Interviewer: The target is a peptidase S24/S26A/S26B/S26C domain-containing protein from Paludibacterium denitrificans, possibly just one domain of it.

Its sequence: MERPSLRLIPRATLTIAERLWAKRHGYKKESLFSIVASGDSMEPTIPNGASLIVHRQQEIANGKVHVICRGNECYVKRLYKQMDGSVTIHSDNEKLYREINAKPDDPDTLHVVGLVVSVSFNI

The starting antibody Fv: VH: QVQLVQSGAEVKKPGASVKVSCKASGYTLEYYSHSWVRQAPGQGIEWMGWILLFFRISNYAQKVQGRVTMTTDRSTSTAYMDLRSLRSDDTAVYYCAREGDDSDPIIGSRNSMDVWGQGTTVTVSS VL: DVVMTQSPLSLPVTLGQPASISCRSSQSLLRSDGYNALNWFQQRPGQSPRRLIYKASNRSSGVPDRFSGSGSGTDFTLKISRVEAEDVGFYYCMQNLQDPLTFGGGTKVEIK

Predicted complex (target, then binder):
């Protein structure tokens, strides 16, 4: 029995701070969305309760953290592209979570929703 | 009240298209996946596809791939299913359904169809 | 595709007596998080389907407690402890482990 992946809690709009951050970094606001991540599968990179800003894109940025879905079940994971077209799906909390390899012929299509471009949290 | 209300019955000729609407009230439509299914007269239930607006992803059943488009209009809280190149075996009652459970919305959880529209009868005949 | 097989196809029942419907899947529906991706729906005559049970055993809000779901892996059961007249209709199991979502062929419950 595997530990649960991060739960993704939607936010209706970006905060004023997030919009200002987006402008400083050249993002269009409509290309971004915000979610709150609950859980530990991406620790230490994404602490429980962290706010994520995600840039909507289908392109995989190799070695970076993305929002992805297998079917309509969605996750926040680090992705590595392989030369054979498969995608390695990595949880940064390696001691507690296993790596998954998504092949092009898997029955559930891998959807790349976007790239996580900011993580913020209270200490 | 959480509710899905679909557009009225349609009669179409083979080769035409139909667009069924599904208006959501009582919740934020974009936070949930919505499935479309159909039920031919006297038969069981066939899944056609789902859409999840917040992440802008969808998936269609192989049997209708290439003929169906599912869309969502956030401003009117309405989901649409557009089925093209209709055939007589597309005659069915079409349902939209929200994929949820009895807990708070968590985007991208694999849920099942907790709220259903009333159905839209589509008849395809010469 | 996951094939869902229901039995019986037709279930005549006596009012006040228990009823049981079986659903078998062609592969395990047990998820890595420990839940079974198996759901039960009721469709009364002339109505849209209504979810009764999700995650194999969880009753949806507003569903009477005479309905219960059990089972794990590939074998699942819907039970009605005391059948009432309003329970007439079709019952479907459905798997949401993976796309395509697939339903059982249905079980017609009728009063004999």
């Amino acid at each position: 029995m595997e530990r649960p992946s991060l739960r993704l809690i939607p936010r209706a709009t970006l905060t004023i701070a997030e919009r200002l951050w987006a402008k400083r970094h050249g993002y269009k606001k409509e290309s971004l969305f915000s979610i709150v991540a609950s859980g530990d599968s991406m620790e230490p990179t994404i602490p429980n309760g962290a706010s994520l800003i995600v840039h909507r894109q289908q392109e995989i940025a190799n070695g970076k953290v993305h929002v992805i879905c297998r079917g309509n079940e969605c996750y926040v994971k680090r992705l590595y592209k392989q030369m054979d077209g498969s995608v390695t799906i990595h949880s940064d909390n390696e001691k507690l979570y296993r790596e998954i390899n998504a092949k092009p012929d898997d029955p559930d299509t891998l959807h790349v929703v976007g790239l996580v471009v900011s993580v913020s949290f209270n200490i | 009240q959480v509710q899905l209300v679909q557009s009225g019955a349609e009669v179409k000729k083979p080769g035409a298209s139909v667009k069924v609407s599904c208006k959501a009230s009582g919740y934020t439509l974009e936070y949930y996946s919505h499935s479309w299914v159909r039920q031919a007269p006297g038969q069981g239930i066939e899944w056609m596809g789902w859409i999840l607006l917040f992440f802008r992803i969808s998936n269609y059943a192989q049997k209708v791939q290439g003929r169906v488009t599912m869309t969502t209009d956030r401003s009117t809280s309405t989901a649409y299913m557009d089925l093209r190149s209709l055939r007589s075996d597309d005659t069915a009652v079409y349902y939209c359904a929200r994929e949820g459970d009895d807990s708070d919305p968590i985007i991208g959880s694999r849920n099942s169809m907790d709220v259903w529209g009333q159905g839209t009868t589509v008849t395809v005949s010469s | 595709d996951v094939v869902m097989t229901q039995s019986p196809l037709s279930l005549p029942v006596t009012l006040g007596q228990p009823a049981s419907i079986s659903c078998r899947s062609s592969q395990s529906l047990l998820r890595s998080d420990g839940y079974n991706a198996l759901n039960w729906f009721q469709q009364r005559p002339g109505q849209s389907p209504r979810r009764l049970i999700y995650k194999a055993s969880n009753r949806s809000s507003g569903v009477p407690d005479r309905f219960s779901g059990s089972g794990s892996g590939t074998d699942f059961t819907l039970k009605i402890s005391r059948v009432e007249a309003e329970d007439v209709g079709f019952y479907y199991c459905m798997q949401n482990l993976q796309d395509p979502l697939t339903f059982g062929g249905g079980t017609k419950v009728e009063i004999k």

Where do they meet?

Designer: At a site built largely from strands and loops. Every structure and binding effect here is predicted rather than measured. Numbering runs sequentially along each chain, without an antibody scheme. Heavy F55 covers a hydrophobic patch including target F33, V67 and V113, CDR-H3 pairs with target backbone, and the light chain reaches target E2, E73 and D108.

Interviewer: What do heavy G108→Y and R110→K do in CDR-H3?

Designer: Predicted affinity falls sharply. The tyrosine lies against target R7 but loses glycine's backbone hydrogen bond to target C74. Lysine still touches target E73 but releases N72, and heavy I107 unpairs from target L8. The loop may need glycine's flexibility, though neither mutation is isolated.

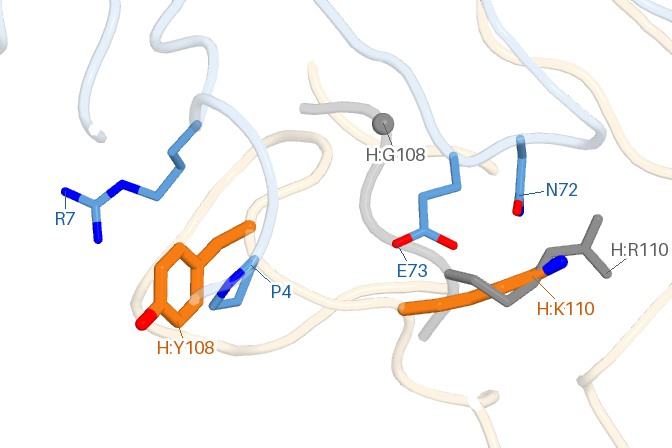
Heavy G108→Y and R110→K near target R7, N72 and E73, overlaid on the new pose, with old side chains gray, new ones orange and target residues blue. Only one of the repeated predictions is pictured each time, with dashes for its possible hydrogen bonds; the text goes by what most predictions agree on, which may be fewer bonds.

Interviewer: How about heavy Y31→W, R56→P and S58→P with light G34→A?

Designer: That ranks far worse. Originally heavy Y31 touches target P10 and A12, and heavy R56 rests against target R56. The mutant cannot be placed reliably, so its contacts are unknown. Two prolines might distort CDR-H2.

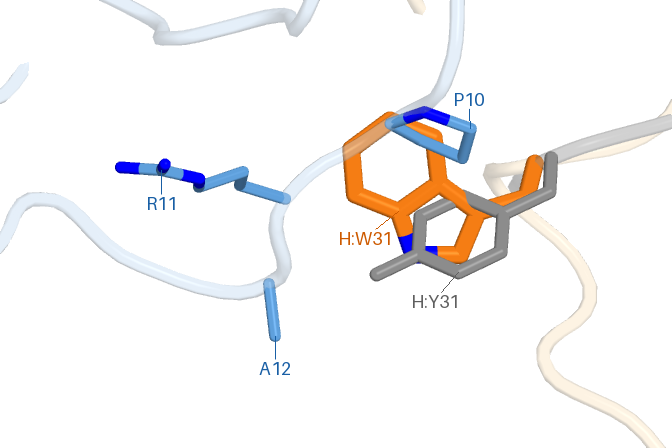
Heavy Y31→W laid onto the earlier pose, near target P10, R11 and A12.

Interviewer: And heavy L29→F, S33→F and I106→V with light D99→E?

Designer: This is a better predicted binder, and all four mutations carry forward. In CDR-H1, heavy F33 trades serine's hydrogen bond to target N72 for packing against N72 and C74. Heavy F29 makes no lasting contact, heavy V106 and light E99 keep their partners, and heavy R110 gains a salt bridge to target E73. The added aromatic surface plausibly helps, but the credit belongs to the set.

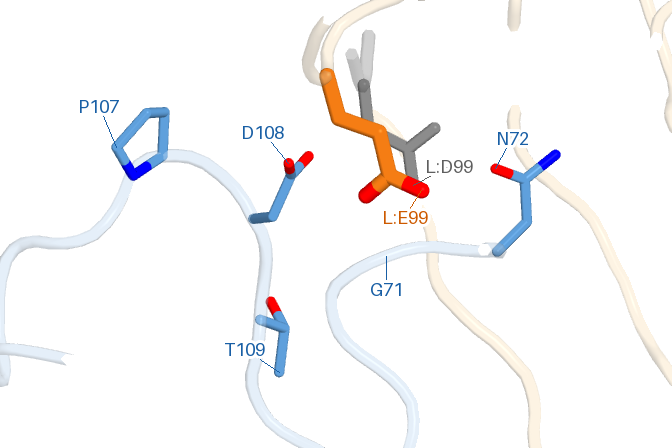
Light D99→E near target N72, P107 and D108.

Interviewer: What about heavy S58→N alone?

Designer: It is expected to reduce affinity greatly. Either residue only grazes target H111, but heavy F33 and W50 both lose their packing on target N72. Serine may support their arrangement indirectly.

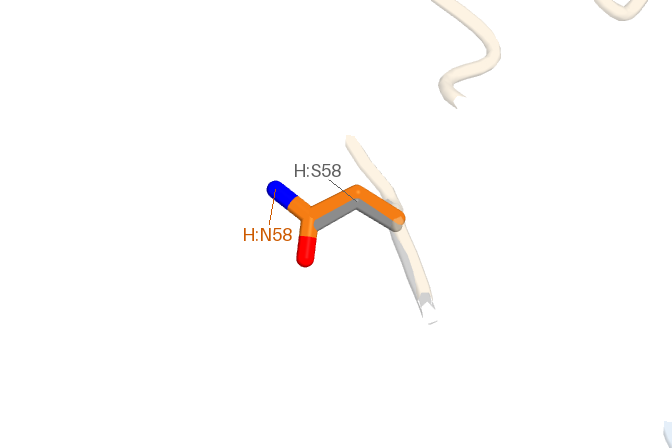
Heavy S58→N, with no target residue close enough to draw.

Interviewer: Take heavy F54→E, F55→Y and R110→Y with light G34→V.

Designer: It is a much poorer predicted binder, with no dependable pose. The CDR-H2 phenylalanines normally cover nonpolar target residues, including F33, while heavy R110 pairs with target E73 and D108. Burying polar groups and removing salt bridges could both be costly.

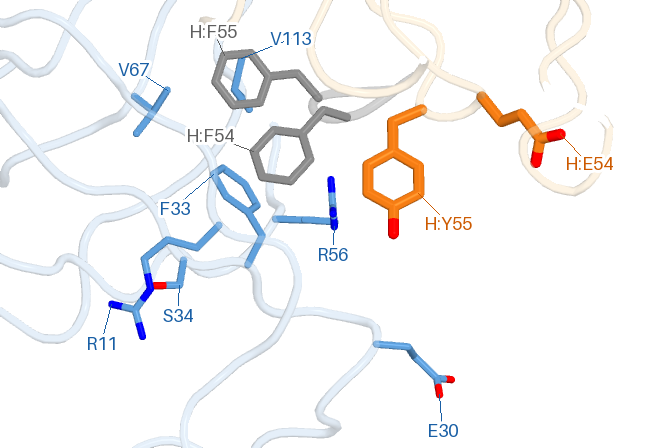
Heavy F54→E and F55→Y laid onto the earlier pose, near target F33, R56 and V67.

Interviewer: What follows from heavy N59→H and I107→F?

Designer: Predicted affinity falls steeply. The antibody shifts, and heavy F107 leaves target L8 and P10 for a patch around Y75 and I89. Histidine loses asparagine's faint touch on target T109 and H111. The phenyl ring may not fit where isoleucine sits.

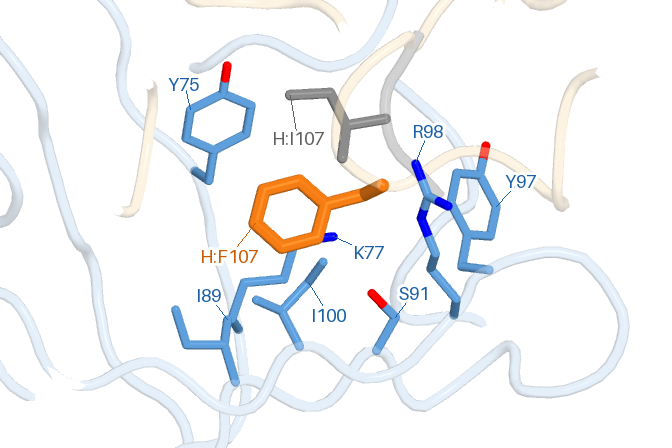
Heavy I107→F overlaid on the new pose, near target Y75, K77, I89 and I100.

Interviewer: Consider heavy F33→I and S109→D with light R31→T and E99→N.

Designer: The design ranks far worse. Heavy D109 gains a salt bridge to target R7, and light N99 removes a negative charge beside target D108. However, light T31 loses the bridge to target E73, and heavy I33 no longer reaches target C74. Those losses may outweigh the gains.

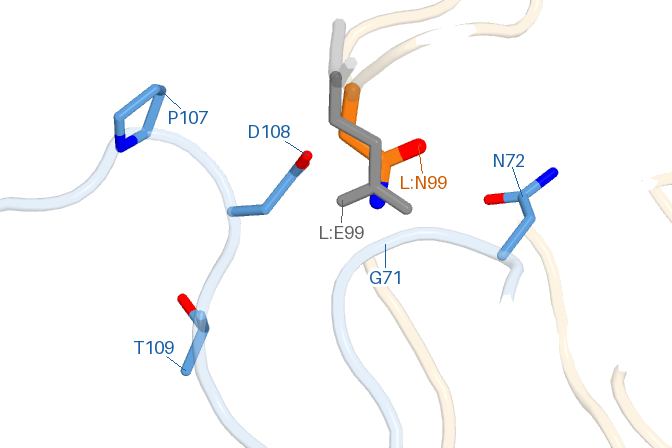
Light E99→N near target N72, P107 and D108.

Interviewer: Heavy R56 sits beside target R56. What does heavy R56→Q do?

Designer: It is predicted to be harmful. Glutamine keeps the packing without the like charge, but heavy Y31, F33 and W50 each lose a contact. Arginine may help position the neighboring loops.

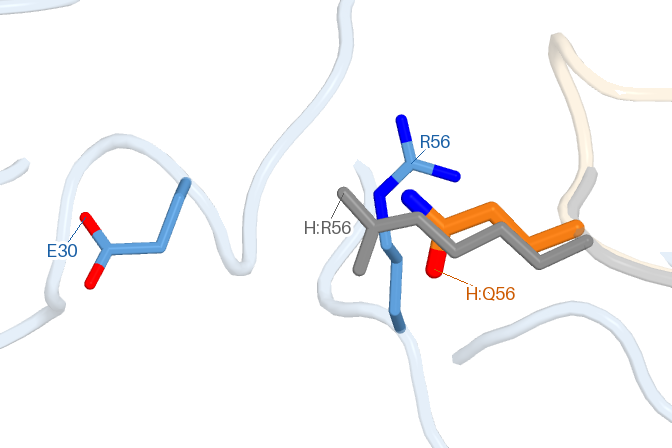
Heavy R56→Q near target E30 and R56.

Interviewer: And heavy Y31→W, F54→I, V106→L and I107→A?

Designer: Together they rank much worse. The pose moves: heavy I54 loses the phenylalanine's contacts, heavy W31 goes from target P10 to R70, and heavy L106 from target R7 to Y75. Heavy A107 lacks the backbone bond to target L8. Smaller side chains around target P10 may anchor the loops less well.

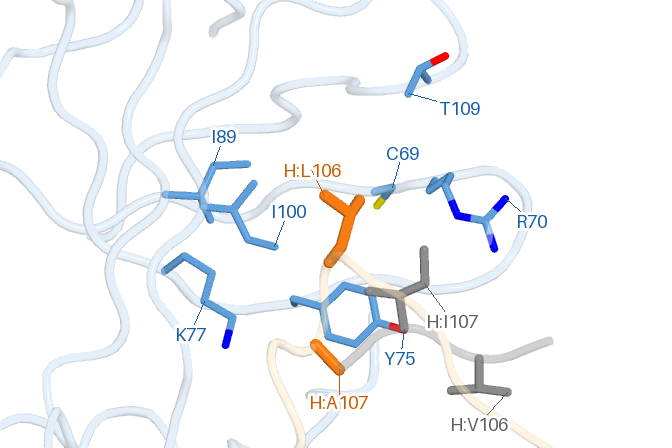
Heavy V106→L and I107→A overlaid on the new pose, near target Y75 and K77.

Interviewer: How do heavy F55→L, I57→F and E99→S fare with light L97→Y?

Designer: They make a far poorer predicted binder. Heavy L55 misses target V67 and C69, while heavy F57 keeps target H111 but loses C69 and V113. Heavy S99 drops the hydrogen bond to target N72, which light Y97 merely brushes. Thinner coverage of the hydrophobic patch is a likely cost.

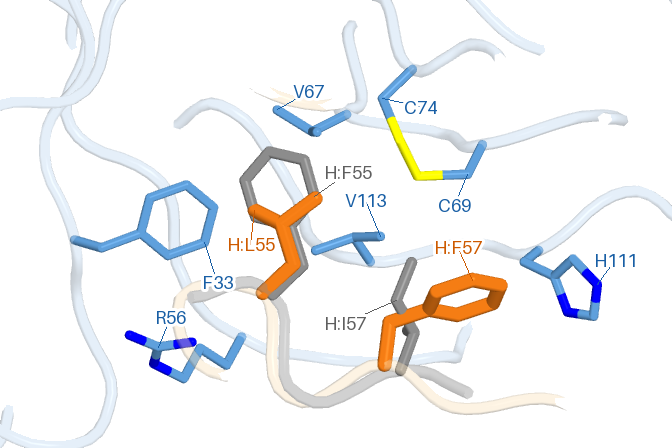
Heavy F55→L and I57→F near target F33, V67, C69, H111 and V113.

Interviewer: What about light G34→M in CDR-L1?

Designer: Predicted affinity falls. Methionine settles against target M1, which glycine hardly reaches, so the contacts do not explain the decline.

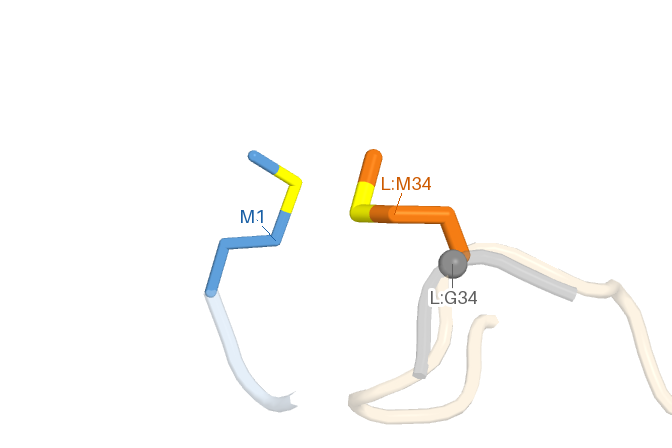
Light G34→M beside target M1.

Interviewer: And heavy W50→L, S58→K, S103→N and I107→F?

Designer: This ranks far worse, and its placement is too uncertain to assign contacts. It removes the tryptophan lying across target G71, N72 and H111, and again alters heavy S58 and I107. Any of these could contribute.

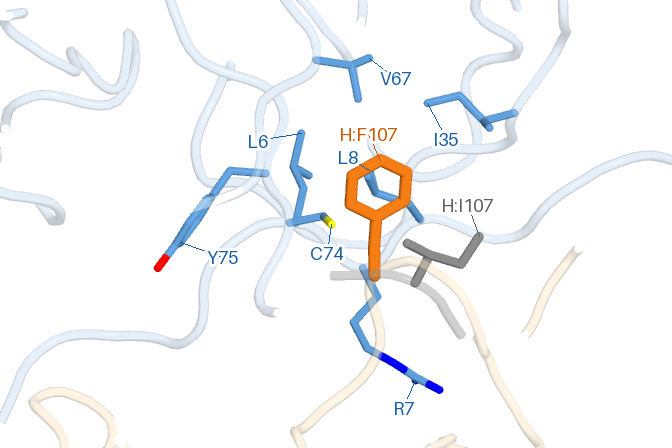
Heavy I107→F laid onto the earlier pose, near target R7, L8 and C74.

Interviewer: What happens with heavy Y31→V and S58→K plus light S32→A and E99→R?

Designer: The combination is expected to reduce affinity substantially. Light R99 forms a salt bridge with target D108, but light A32 loses the hydrogen bonds to target E2, and heavy V31 the one to target A12. Matching one charge does not appear to compensate.

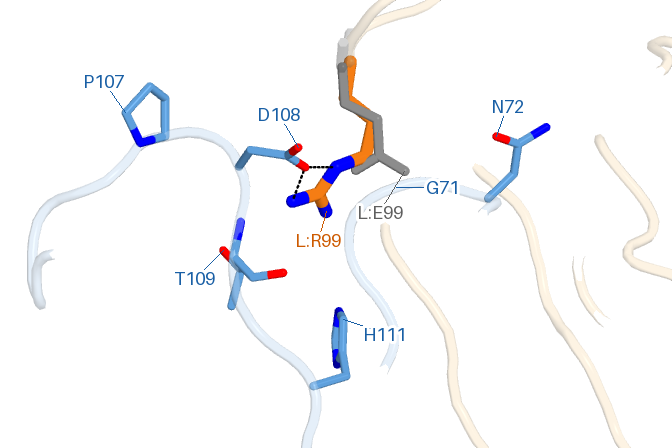
Light E99→R near target P107, D108 and T109.

Interviewer: What about heavy E99→M in CDR-H3?

Designer: Predicted affinity rises, making this the best design so far. Methionine gives up the hydrogen bond to target N72 and only skims it. Heavy W50 also loses that residue, while heavy N59 gains packing on target H111. Perhaps shielding glutamate's charge from water costs more than its bond repays.

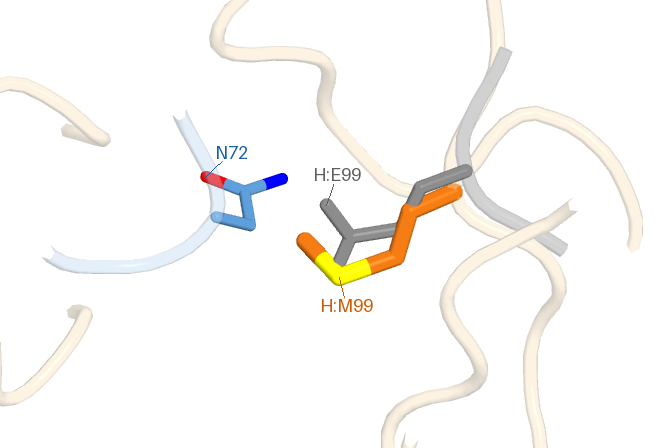
Heavy E99→M beside target N72.

Interviewer: And light S60→D?

Designer: It is predicted to be harmless, ranking about the same, and is not kept. Neither residue at this CDR-L2 position makes a lasting target contact.

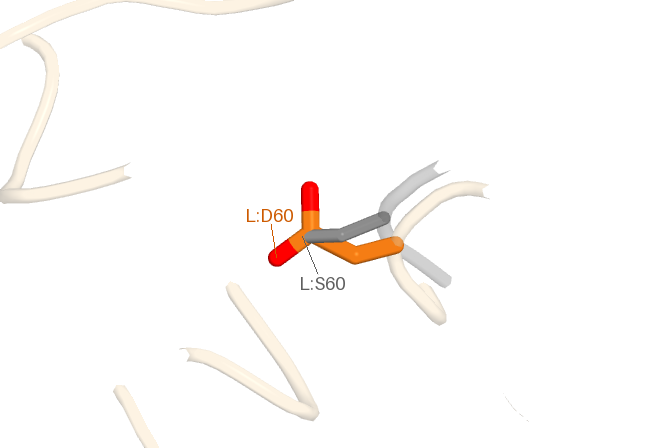
Light S60→D, with no target residue near enough to show.

Interviewer: How about heavy Y31→F and S109→T?

Designer: The pair is expected to enhance affinity and is kept. Heavy F31 loses the hydrogen bond to target A12's backbone but extends its packing from target P10 to R11 and A12. Heavy F54 also gains target R11, while heavy T109, like serine, scarcely touches the target. Closer ring packing may explain the gain, though the mutations are not separated.

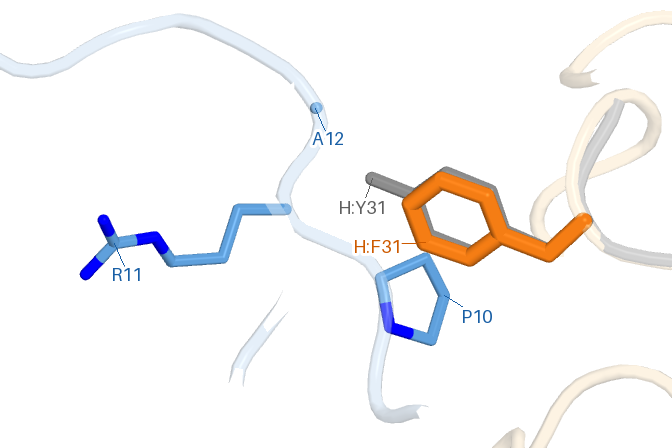
Heavy Y31→F near target P10, R11 and A12.

Interviewer: Which design is best overall?

Designer: The one carrying heavy L29→F, Y31→F, S33→F, E99→M, I106→V and S109→T with light D99→E. It is a far better predicted binder than the start, with a confidently modelled interface.

Its sequence: VH: QVQLVQSGAEVKKPGASVKVSCKASGYTFEFYFHSWVRQAPGQGIEWMGWILLFFRISNYAQKVQGRVTMTTDRSTSTAYMDLRSLRSDDTAVYYCARMGDDSDPVIGTRNSMDVWGQGTTVTVSS VL: DVVMTQSPLSLPVTLGQPASISCRSSQSLLRSDGYNALNWFQQRPGQSPRRLIYKASNRSSGVPDRFSGSGSGTDFTLKISRVEAEDVGFYYCMQNLQEPLTFGGGTKVEIK

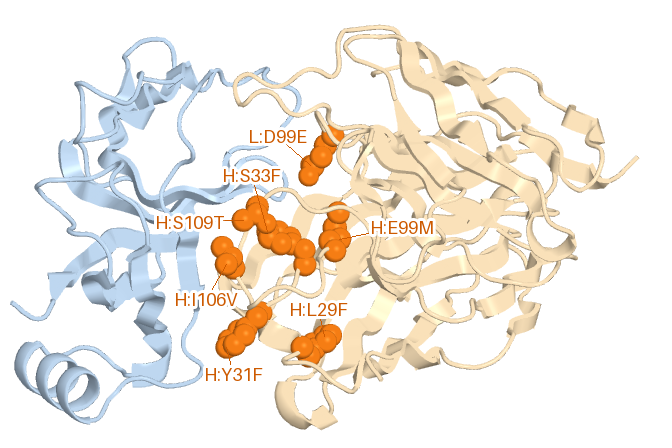
The final complex, with the target pale blue, the binder pale orange and side chains changed from the start as orange spheres.

Interviewer: What does this target want from a binder?

Designer: The predictions favor a hydrophobic center: heavy F55 and I57 over target C69 and V113, heavy F31 and F54 around target P10, and aromatic heavy F33 and W50 near target N72 and G71. Methionine is preferred to glutamate at heavy 99. Around that center, they favor backbone pairing by heavy I107 and G108, positive heavy R110 and light R31 facing target E73, and light S32 hydrogen bonding to target E2.

Single mutations argue for keeping heavy R56, heavy S58 and light G34. Combined mutations suggest, less directly, avoiding aromatic rings at heavy 107 and 108, smaller or more polar residues at heavy 54 and 55, and new salt bridges that come at the expense of existing contacts.